# Shaping a nanobody against Hfq

The target is Hfq, a bacterial RNA-binding protein. The binding site lies mostly on its β-strands and adjoining loops, where nonpolar side chains sit among polar and acidic ones. The binder is a nanobody, a single antibody domain with binding loops called CDRs, and both chains are numbered sequentially. The structures and every shift in binding described here come from computation, with no experiment to confirm them.

Target sequence: MQDPFLNTLRREKVPVTVFLVNGIKLQGVITSFDNYCLLLKNSVTQLVFKHAISTVMPSRNIHTGDEHHRDERPAPRSESSAPKDKE

Starting nanobody: QVQLVESGGGLVQAGGSLKVSCAASGRSVSDYIMAWFRQAPGKEREFVSGIVRGSLLAYADSVKGRFTISRDNTKNTVSLQMDSLKPEDTAVYYCAAAPRRPPNIDDPSNYDYWGQGTQVTVSS

Modelled complex:
Amino acid sequence: MQDPFLNTLRREKVPVTVFLVNGIKLQGVITSFDNYCLLLKNSVTQLVFKHAISTVMPSRNIHTGDEHHRDERPAPRSESSAPKDKE
Amino acid sequence: QVQLVESGGGLVQAGGSLKVSCAASGRSVSDYIMAWFRQAPGKEREFVSGIVRGSLLAYADSVKGRFTISRDNTKNTVSLQMDSLKPEDTAVYYCAAAPRRPPNIDDPSNYDYWGQGTQVTVSS
Repeated sequence: MQDPFLNTLRREKVPVTVFLVNGIKLQGVITSFDNYCLLLKNSVTQLVFKHAISTVMPSRNIHTGDEHHRDERPAPRSESSAPKDKE
Repeated sequence: QVQLVESGGGLVQAGGSLKVSCAASGRSVSDYIMAWFRQAPGKEREFVSGIVRGSLLAYADSVKGRFTISRDNTKNTVSLQMDSLKPEDTAVYYCAAAPRRPPNIDDPSNYDYWGQGTQVTVSS
């Protein structure tokens, strides 16, 4: 099941800043993602693991039709409080 | 160590289609990031397409919308379906495998294992 927030960013090609948990930030467009990682493209295509991500910040406002709130931090360990997603 | 063998290359007219395949042995293709690169005479090897896990796909801008990468874990193969071929697509196509954590998947220096290539020629 795809994350509606990430899917909107990918579909609309919204430039994002991806903040990593180690303090590094990356910029680009999300071209693909699954439950564990995403591909971020600028002049190169980078593989970014979701557990290494602190926050995904869109460069502009977006609206996901299915959710009334956005979580800009991808879960470093699947941010839902469901125990299965903690790591 | 994984060994890669490409097949399916050939001569095709512009606008036509061709499918190249990469058979892996020694290790599962699911253990690697798998990619296709191509090299035309006198040019550097360039990224064409890559697959990370079953659903993460990447394409070079020059082939996006025309080429489709796929992976078959049961047959231990990776394939590239090439549609709407142009003379500019003429090249030797190489299958490559890299550890699951290369920093850039479109950089050939990050790939440890390579096939010997299969020639694709697109005539006008």

At the start, the nanobody's CDR2 lies against target residues S32 to L39 and reaches L47, while CDR3 runs alongside target V44 and T45 and touches F49. Each round edits the nanobody and compares the result with the working design, the best one so far.

## Round 1

L56→Y in CDR2, with N104→A and D106→I in CDR3, underperforms in silico. Beforehand, L56 rests on target S32, F33, C37 and L39, N104 touches V44, and D106 hydrogen-bonds to the backbone of target T45. The variant cannot be placed reliably, so its contacts are unknown and no single edit can be blamed. The starting sequence remains the working design.

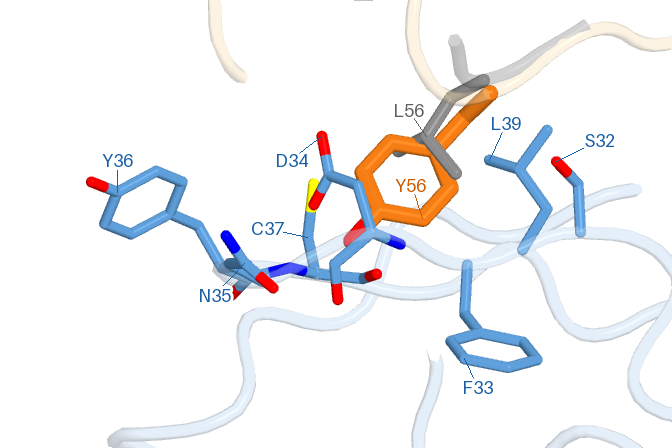
L56→Y, laid onto the earlier pose near target S32, F33, C37 and L39, with the old side chain gray, the new one orange and target residues blue. Here and below, any dashes link polar atoms that lie close in one sampled model; the description keeps to bonds found in a majority of the models.

## Round 2

N104→V alone brings a predicted gain and enters the working design. Both side chains lie against target V44, so what changes is the chemistry of the contact. A small, branched hydrocarbon probably suits this nonpolar neighbor better than an amide, which gives up favorable interactions with water when covered.

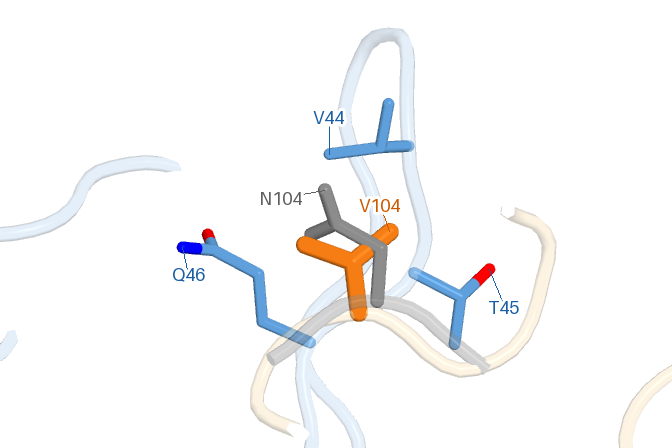
N104→V beside target V44, T45 and Q46.

## Round 3

D106→W underperforms by a wide margin in silico and is dropped. The aspartate sits against target V44 and T45, hydrogen-bonding to T45 at its backbone and side chain. No dependable pose emerges for tryptophan. Its large ring cannot accept hydrogen bonds as a carboxylate does, and it may also lack room.

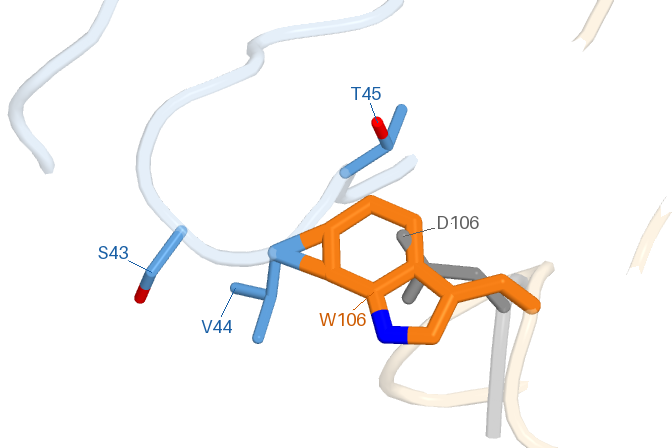
D106→W near target S43, V44 and T45.

## Round 4

V52→I, in CDR2, leaves predicted binding about level. Valine touches target L47, and the slightly longer isoleucine reaches L39 as well. An added contact is not automatically an improvement, and the working design keeps valine.

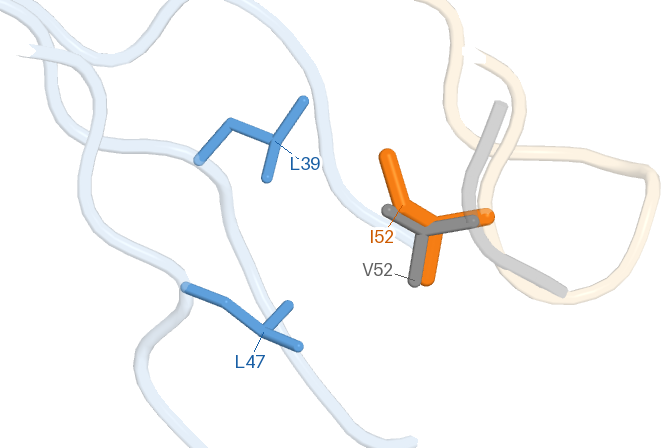
V52→I with target L39 and L47.

## Round 5

The CDR3 edits R100→F, P102→L and I105→Q produce a large predicted loss and are discarded. R100 and P102 only graze the target around L47, whereas I105 lies on L39 and T45 and forms a backbone-to-backbone hydrogen bond with T45. Putting polar glutamine against a leucine is a plausible cause, but with combined edits and no trustworthy pose, that remains a guess.

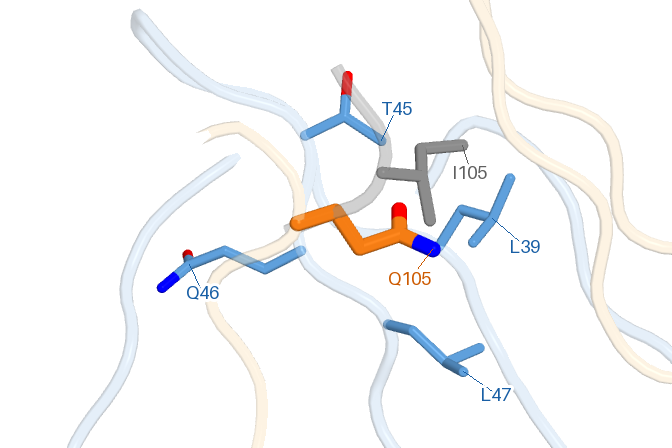
I105→Q among target L39, T45, Q46 and L47.

## Round 6

With V104→M, the design underperforms in silico, so valine stays. Methionine still touches target V44, and the contacts alone do not explain the difference. Being nonpolar may not be enough here: a long, flexible chain has more freedom to lose on binding than compact valine.

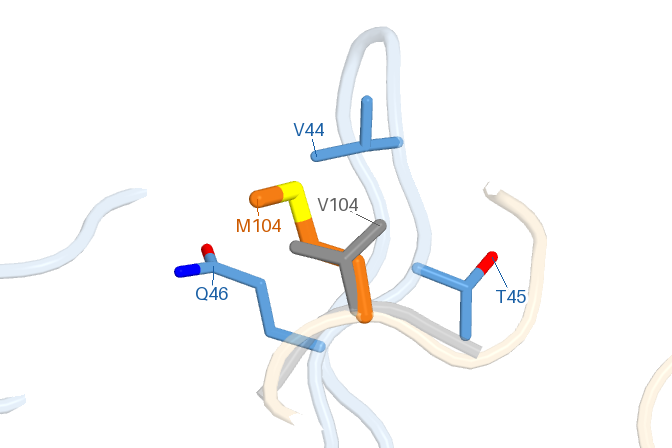
V104→M next to target V44, T45 and Q46.

## Round 7

R53→V, in CDR2, gives a predicted loss and is not kept. Arginine forms a salt bridge with target D34 and leans on Y36, while valine only brushes D34. The short, neutral side chain seems to lack both the reach and the charge this acidic spot favors.

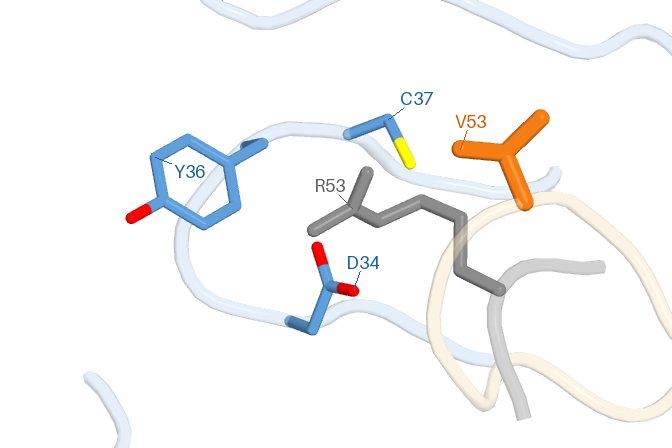
R53→V near target D34, Y36 and C37.

## Round 8

L56→V and L57→T in CDR2, with P102→M in CDR3, outperform the working design in silico, and all are carried forward. V56 gives up leucine's contact with target S32 but keeps F33, D34, C37 and L39. Where L57 merely skimmed S32 and L39, T57 hydrogen-bonds to S32 through its backbone. M102, like the proline, hardly touches target L47.

Elsewhere, the backbone of nanobody S55 regains a bond to S32 that it had at the start, and framework residue D61 loses its salt bridge with target K41. Smaller side chains may let CDR2 settle closer to the target strand, though the credit belongs to the edits as a set.

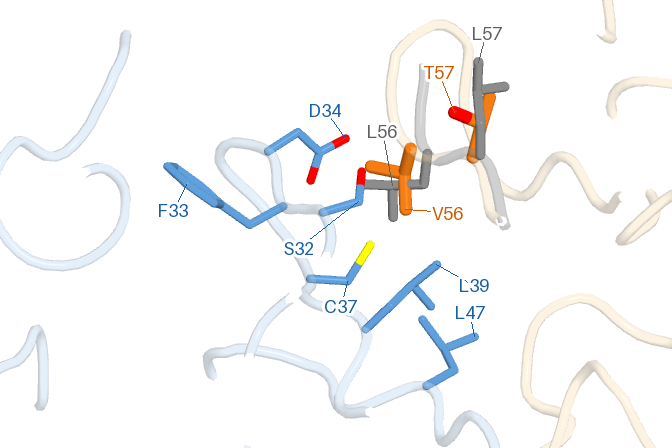
L56→V and L57→T with target S32, F33, D34, C37, L39 and L47.

## Round 9

V104→N, which restores the original residue, causes a large predicted loss and is set aside. Asparagine still touches target V44, as valine does. The result agrees with round 2 on a different background, strengthening the inference that this spot prefers a compact nonpolar side chain.

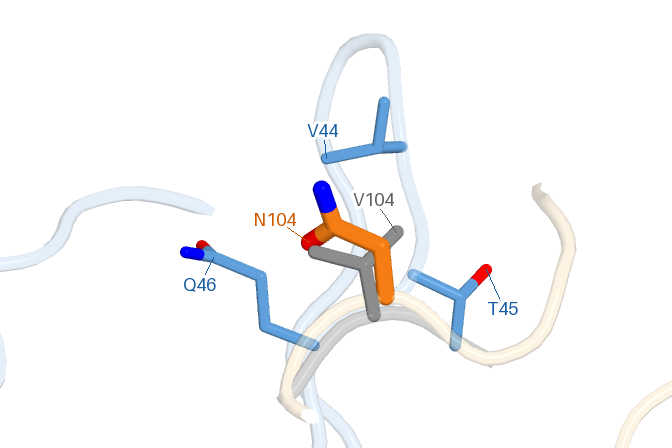
V104→N alongside target V44, T45 and Q46.

## Round 10

V56→H underperforms sharply in silico, and valine is retained. V56 nestles among target F33, D34, C37 and L39, but the histidine variant has no reliable placement. A rigid, polar ring may fit poorly on a patch that accommodates leucine or valine.

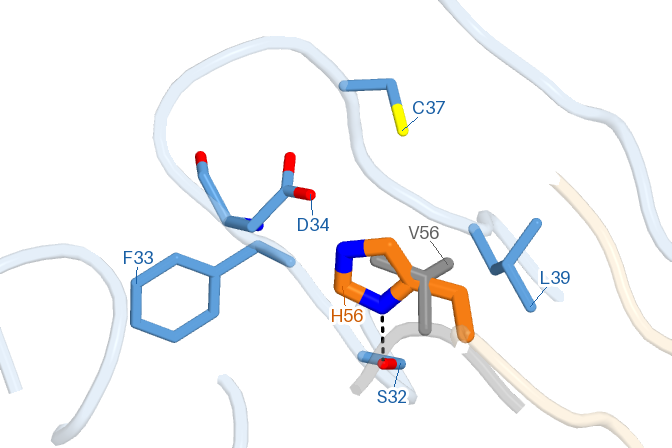
V56→H among target S32, F33, D34, C37 and L39.

## Round 11

D106→I, now on its own, leads to a large predicted loss and is left behind. The model finds no convincing pose. Isoleucine is much smaller than tryptophan, yet its side chain cannot replace aspartate's hydrogen bonds to target T45 either, which suggests that bulk is not the whole problem.

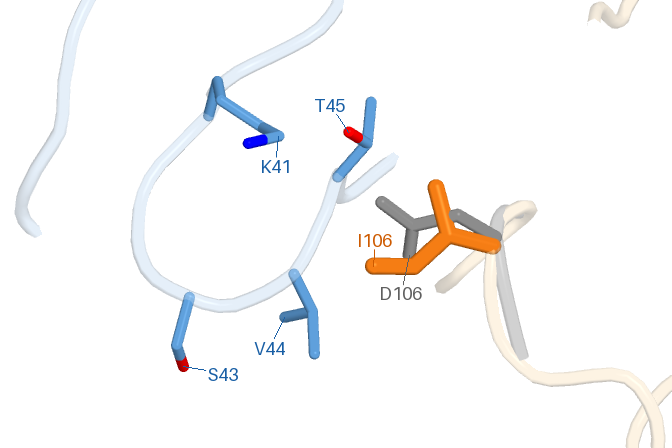
D106→I, laid onto the earlier pose near target K41, S43, V44 and T45.

## Round 12

After V56→Y, the design underperforms heavily in silico, and the edit is dropped. Valine's fit against target F33, D34, C37 and L39 gives way to an uncertain pose. Taken with histidine, this suggests that the patch has little room for a ring.

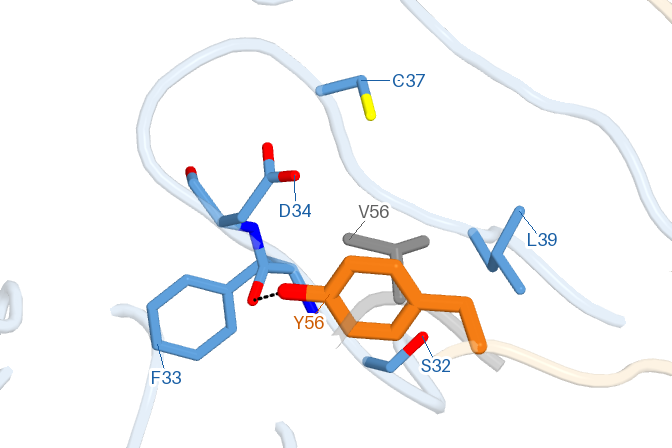
V56→Y with target S32, F33, D34, C37 and L39.

## Round 13

Combining V52→Y and S55→L in CDR2 with D106→Y in CDR3 yields a large predicted loss, and none is kept. The original residues touch target L47, bond to S32 and bond to T45, respectively. Every replacement is bulkier, but the variant cannot be positioned with confidence and the effects cannot be separated.

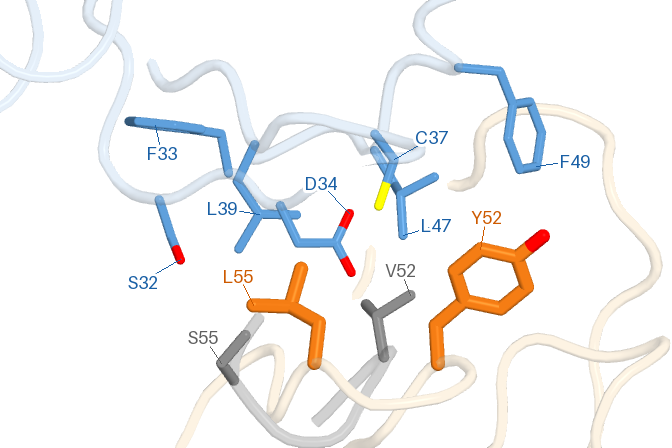
V52→Y and S55→L near target S32, F33, D34, C37, L39, L47 and F49.

## Round 14

R53→G and A58→P in CDR2, plus D106→G in CDR3, underperform by far in silico and are discarded. G53 loses the salt bridge to target D34 and the contacts with Y36 and C37, and G106 has no lasting hold on the target. The S55 bond to S32 and the I105 side-chain contact with T45 also disappear.

Some packing improves: P58 settles on target L39, nanobody I33 meets L47, and M102 meets L47 and V48. These additions apparently cannot offset the missing polar anchors, although no edit is isolated here.

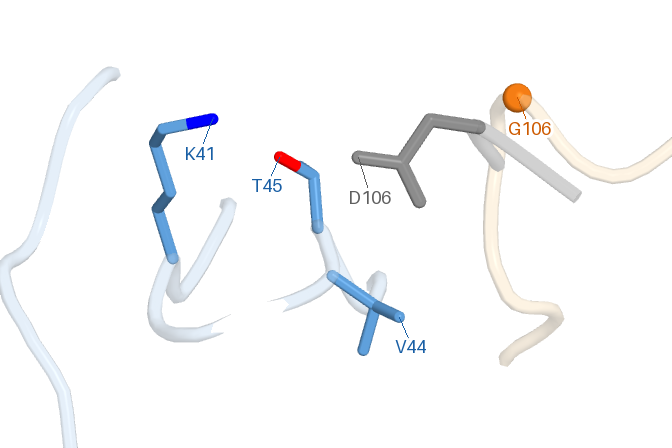
D106→G near target K41, V44 and T45.

## Round 15

D106→T performs about the same in silico, so aspartate stays. Threonine keeps the hydrogen bond to the backbone of target T45 and still rests on that residue, but loses the other T45 bond and the V44 contact. Meanwhile, nanobody I33 reaches target L47 and D61 pairs with K41 again.

Threonine is branched like isoleucine but carries a hydroxyl. Their contrasting outcomes suggest that a small side chain able to bond to the T45 backbone matters more than negative charge.

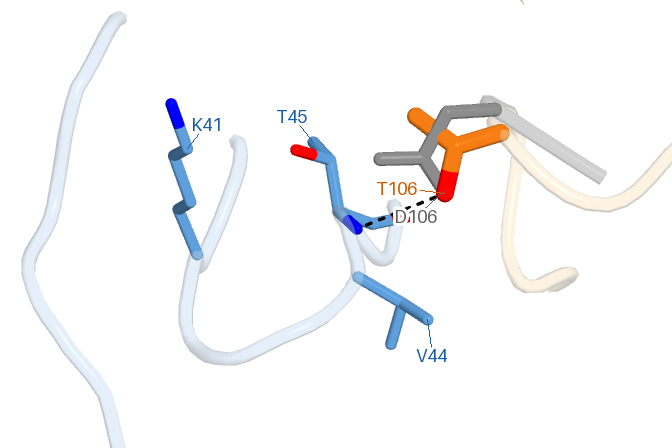
D106→T beside target K41, V44 and T45.

## Round 16

A predicted loss follows R53→Y, and arginine is retained. Tyrosine lies against target C37 and F49 but gives up the D34 salt bridge and the Y36 contact, and the S55 bond to S32 also goes. Since both valine and tyrosine fall short, charge pairing with D34 is the likeliest advantage of arginine.

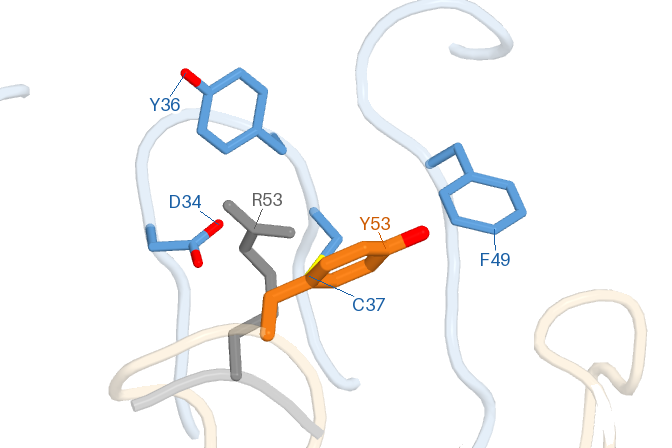
R53→Y with target D34, Y36, C37 and F49.

## Round 17

V56→I in CDR2, with R100→Y and I105→L in CDR3, underperforms in silico and is not adopted. I56 keeps valine's partners, Y100 firms up a faint contact with target F49, and L105 adds L47 while preserving isoleucine's contacts. Nanobody I33 touches L47, D61 pairs with K41, and the M102 backbone bonds to target Q46.

Against this, S55 loses its bond to target S32 and D106 loses a bond to T45. Those losses may outweigh the additions, but the contacts do not settle which edit is responsible.

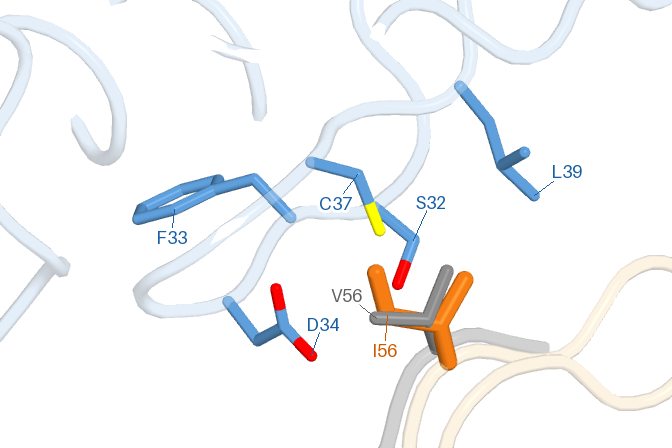
V56→I among target S32, F33, D34, C37 and L39.

## Round 18

P103→M, in CDR3, delivers a large predicted gain and joins the working design. Both residues make a backbone-to-backbone hydrogen bond with target L47. The new contacts arise elsewhere: nanobody I33 lies against L47, and M102 against L47 and V48.

Proline restricts the backbone, so replacing it may let CDR3 sit more comfortably along the target strand. This is only an inference, since the same added contacts accompanied a loss in round 14, where polar anchors were missing.

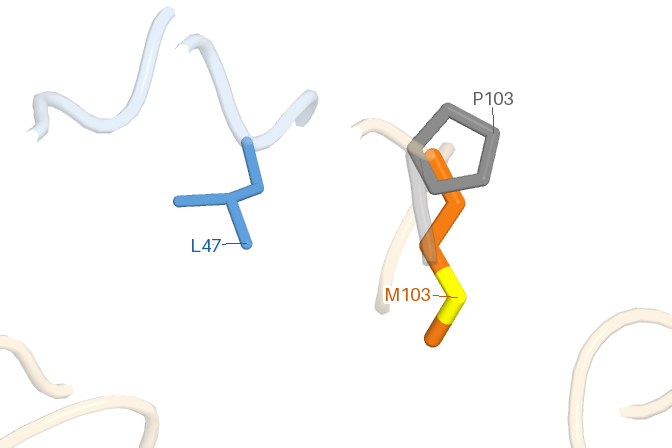
P103→M beside target L47.

## Round 19

N110→S, in CDR3, makes essentially no predicted difference, and asparagine stays. Neither residue has a sustained contact with the target, so exchanging one small polar side chain for another has little to act on.

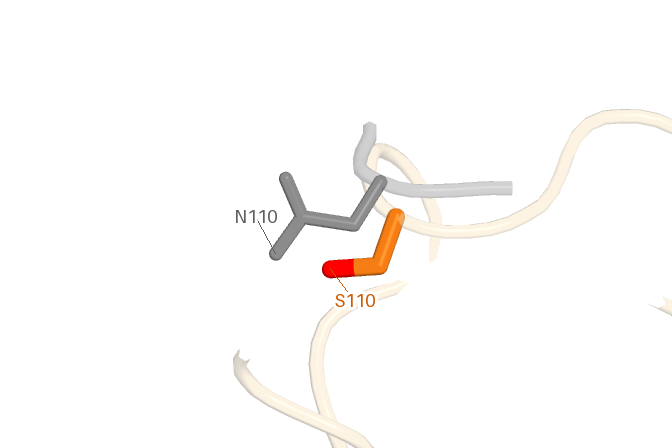
N110→S, with no target residue close enough to be drawn.

## What this target wants

The best design is the one from round 18, carrying L56→V, L57→T, P102→M, P103→M and N104→V. It far outperforms the start in silico, and its interface is modelled with confidence.

Final nanobody: QVQLVESGGGLVQAGGSLKVSCAASGRSVSDYIMAWFRQAPGKEREFVSGIVRGSVTAYADSVKGRFTISRDNTKNTVSLQMDSLKPEDTAVYYCAAAPRRMMVIDDPSNYDYWGQGTQVTVSS

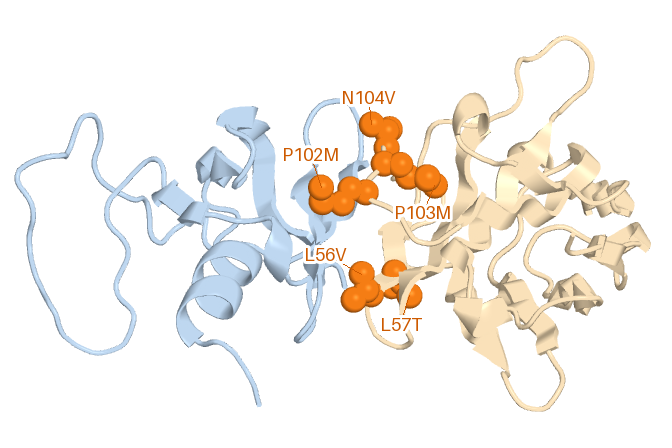
The final complex, with the target pale blue, the nanobody pale orange and side chains that differ from the start as orange spheres.

In CDR2, the predictions favor arginine at 53 to pair with target D34 and a compact aliphatic residue at 56 against F33, C37 and L39. Valine and isoleucine do about equally well at 52, next to target L47, which I33 in CDR1 also touches. The S55 backbone adds a hydrogen bond to target S32.

In CDR3, the favored arrangement has the backbones of 103 and 105 bonded to target L47 and T45, with methionine preferred to proline at 103. Nonpolar side chains surround these bonds: M102 on target L47, V48, F49 and A52, V104 on V44 and Q46, and I105 on L39 and T45, though positions 102 and 105 are never edited alone. Position 106 does best with a small polar side chain, aspartate or threonine, that bonds to the T45 backbone.

The predictions disfavor rings at 56, neutral valine or tyrosine at 53, polar asparagine or long methionine at 104, and hydrophobic replacements at 106. Across these rounds, extra packing accompanies a predicted gain only when the polar anchors to target D34 and T45 stay intact.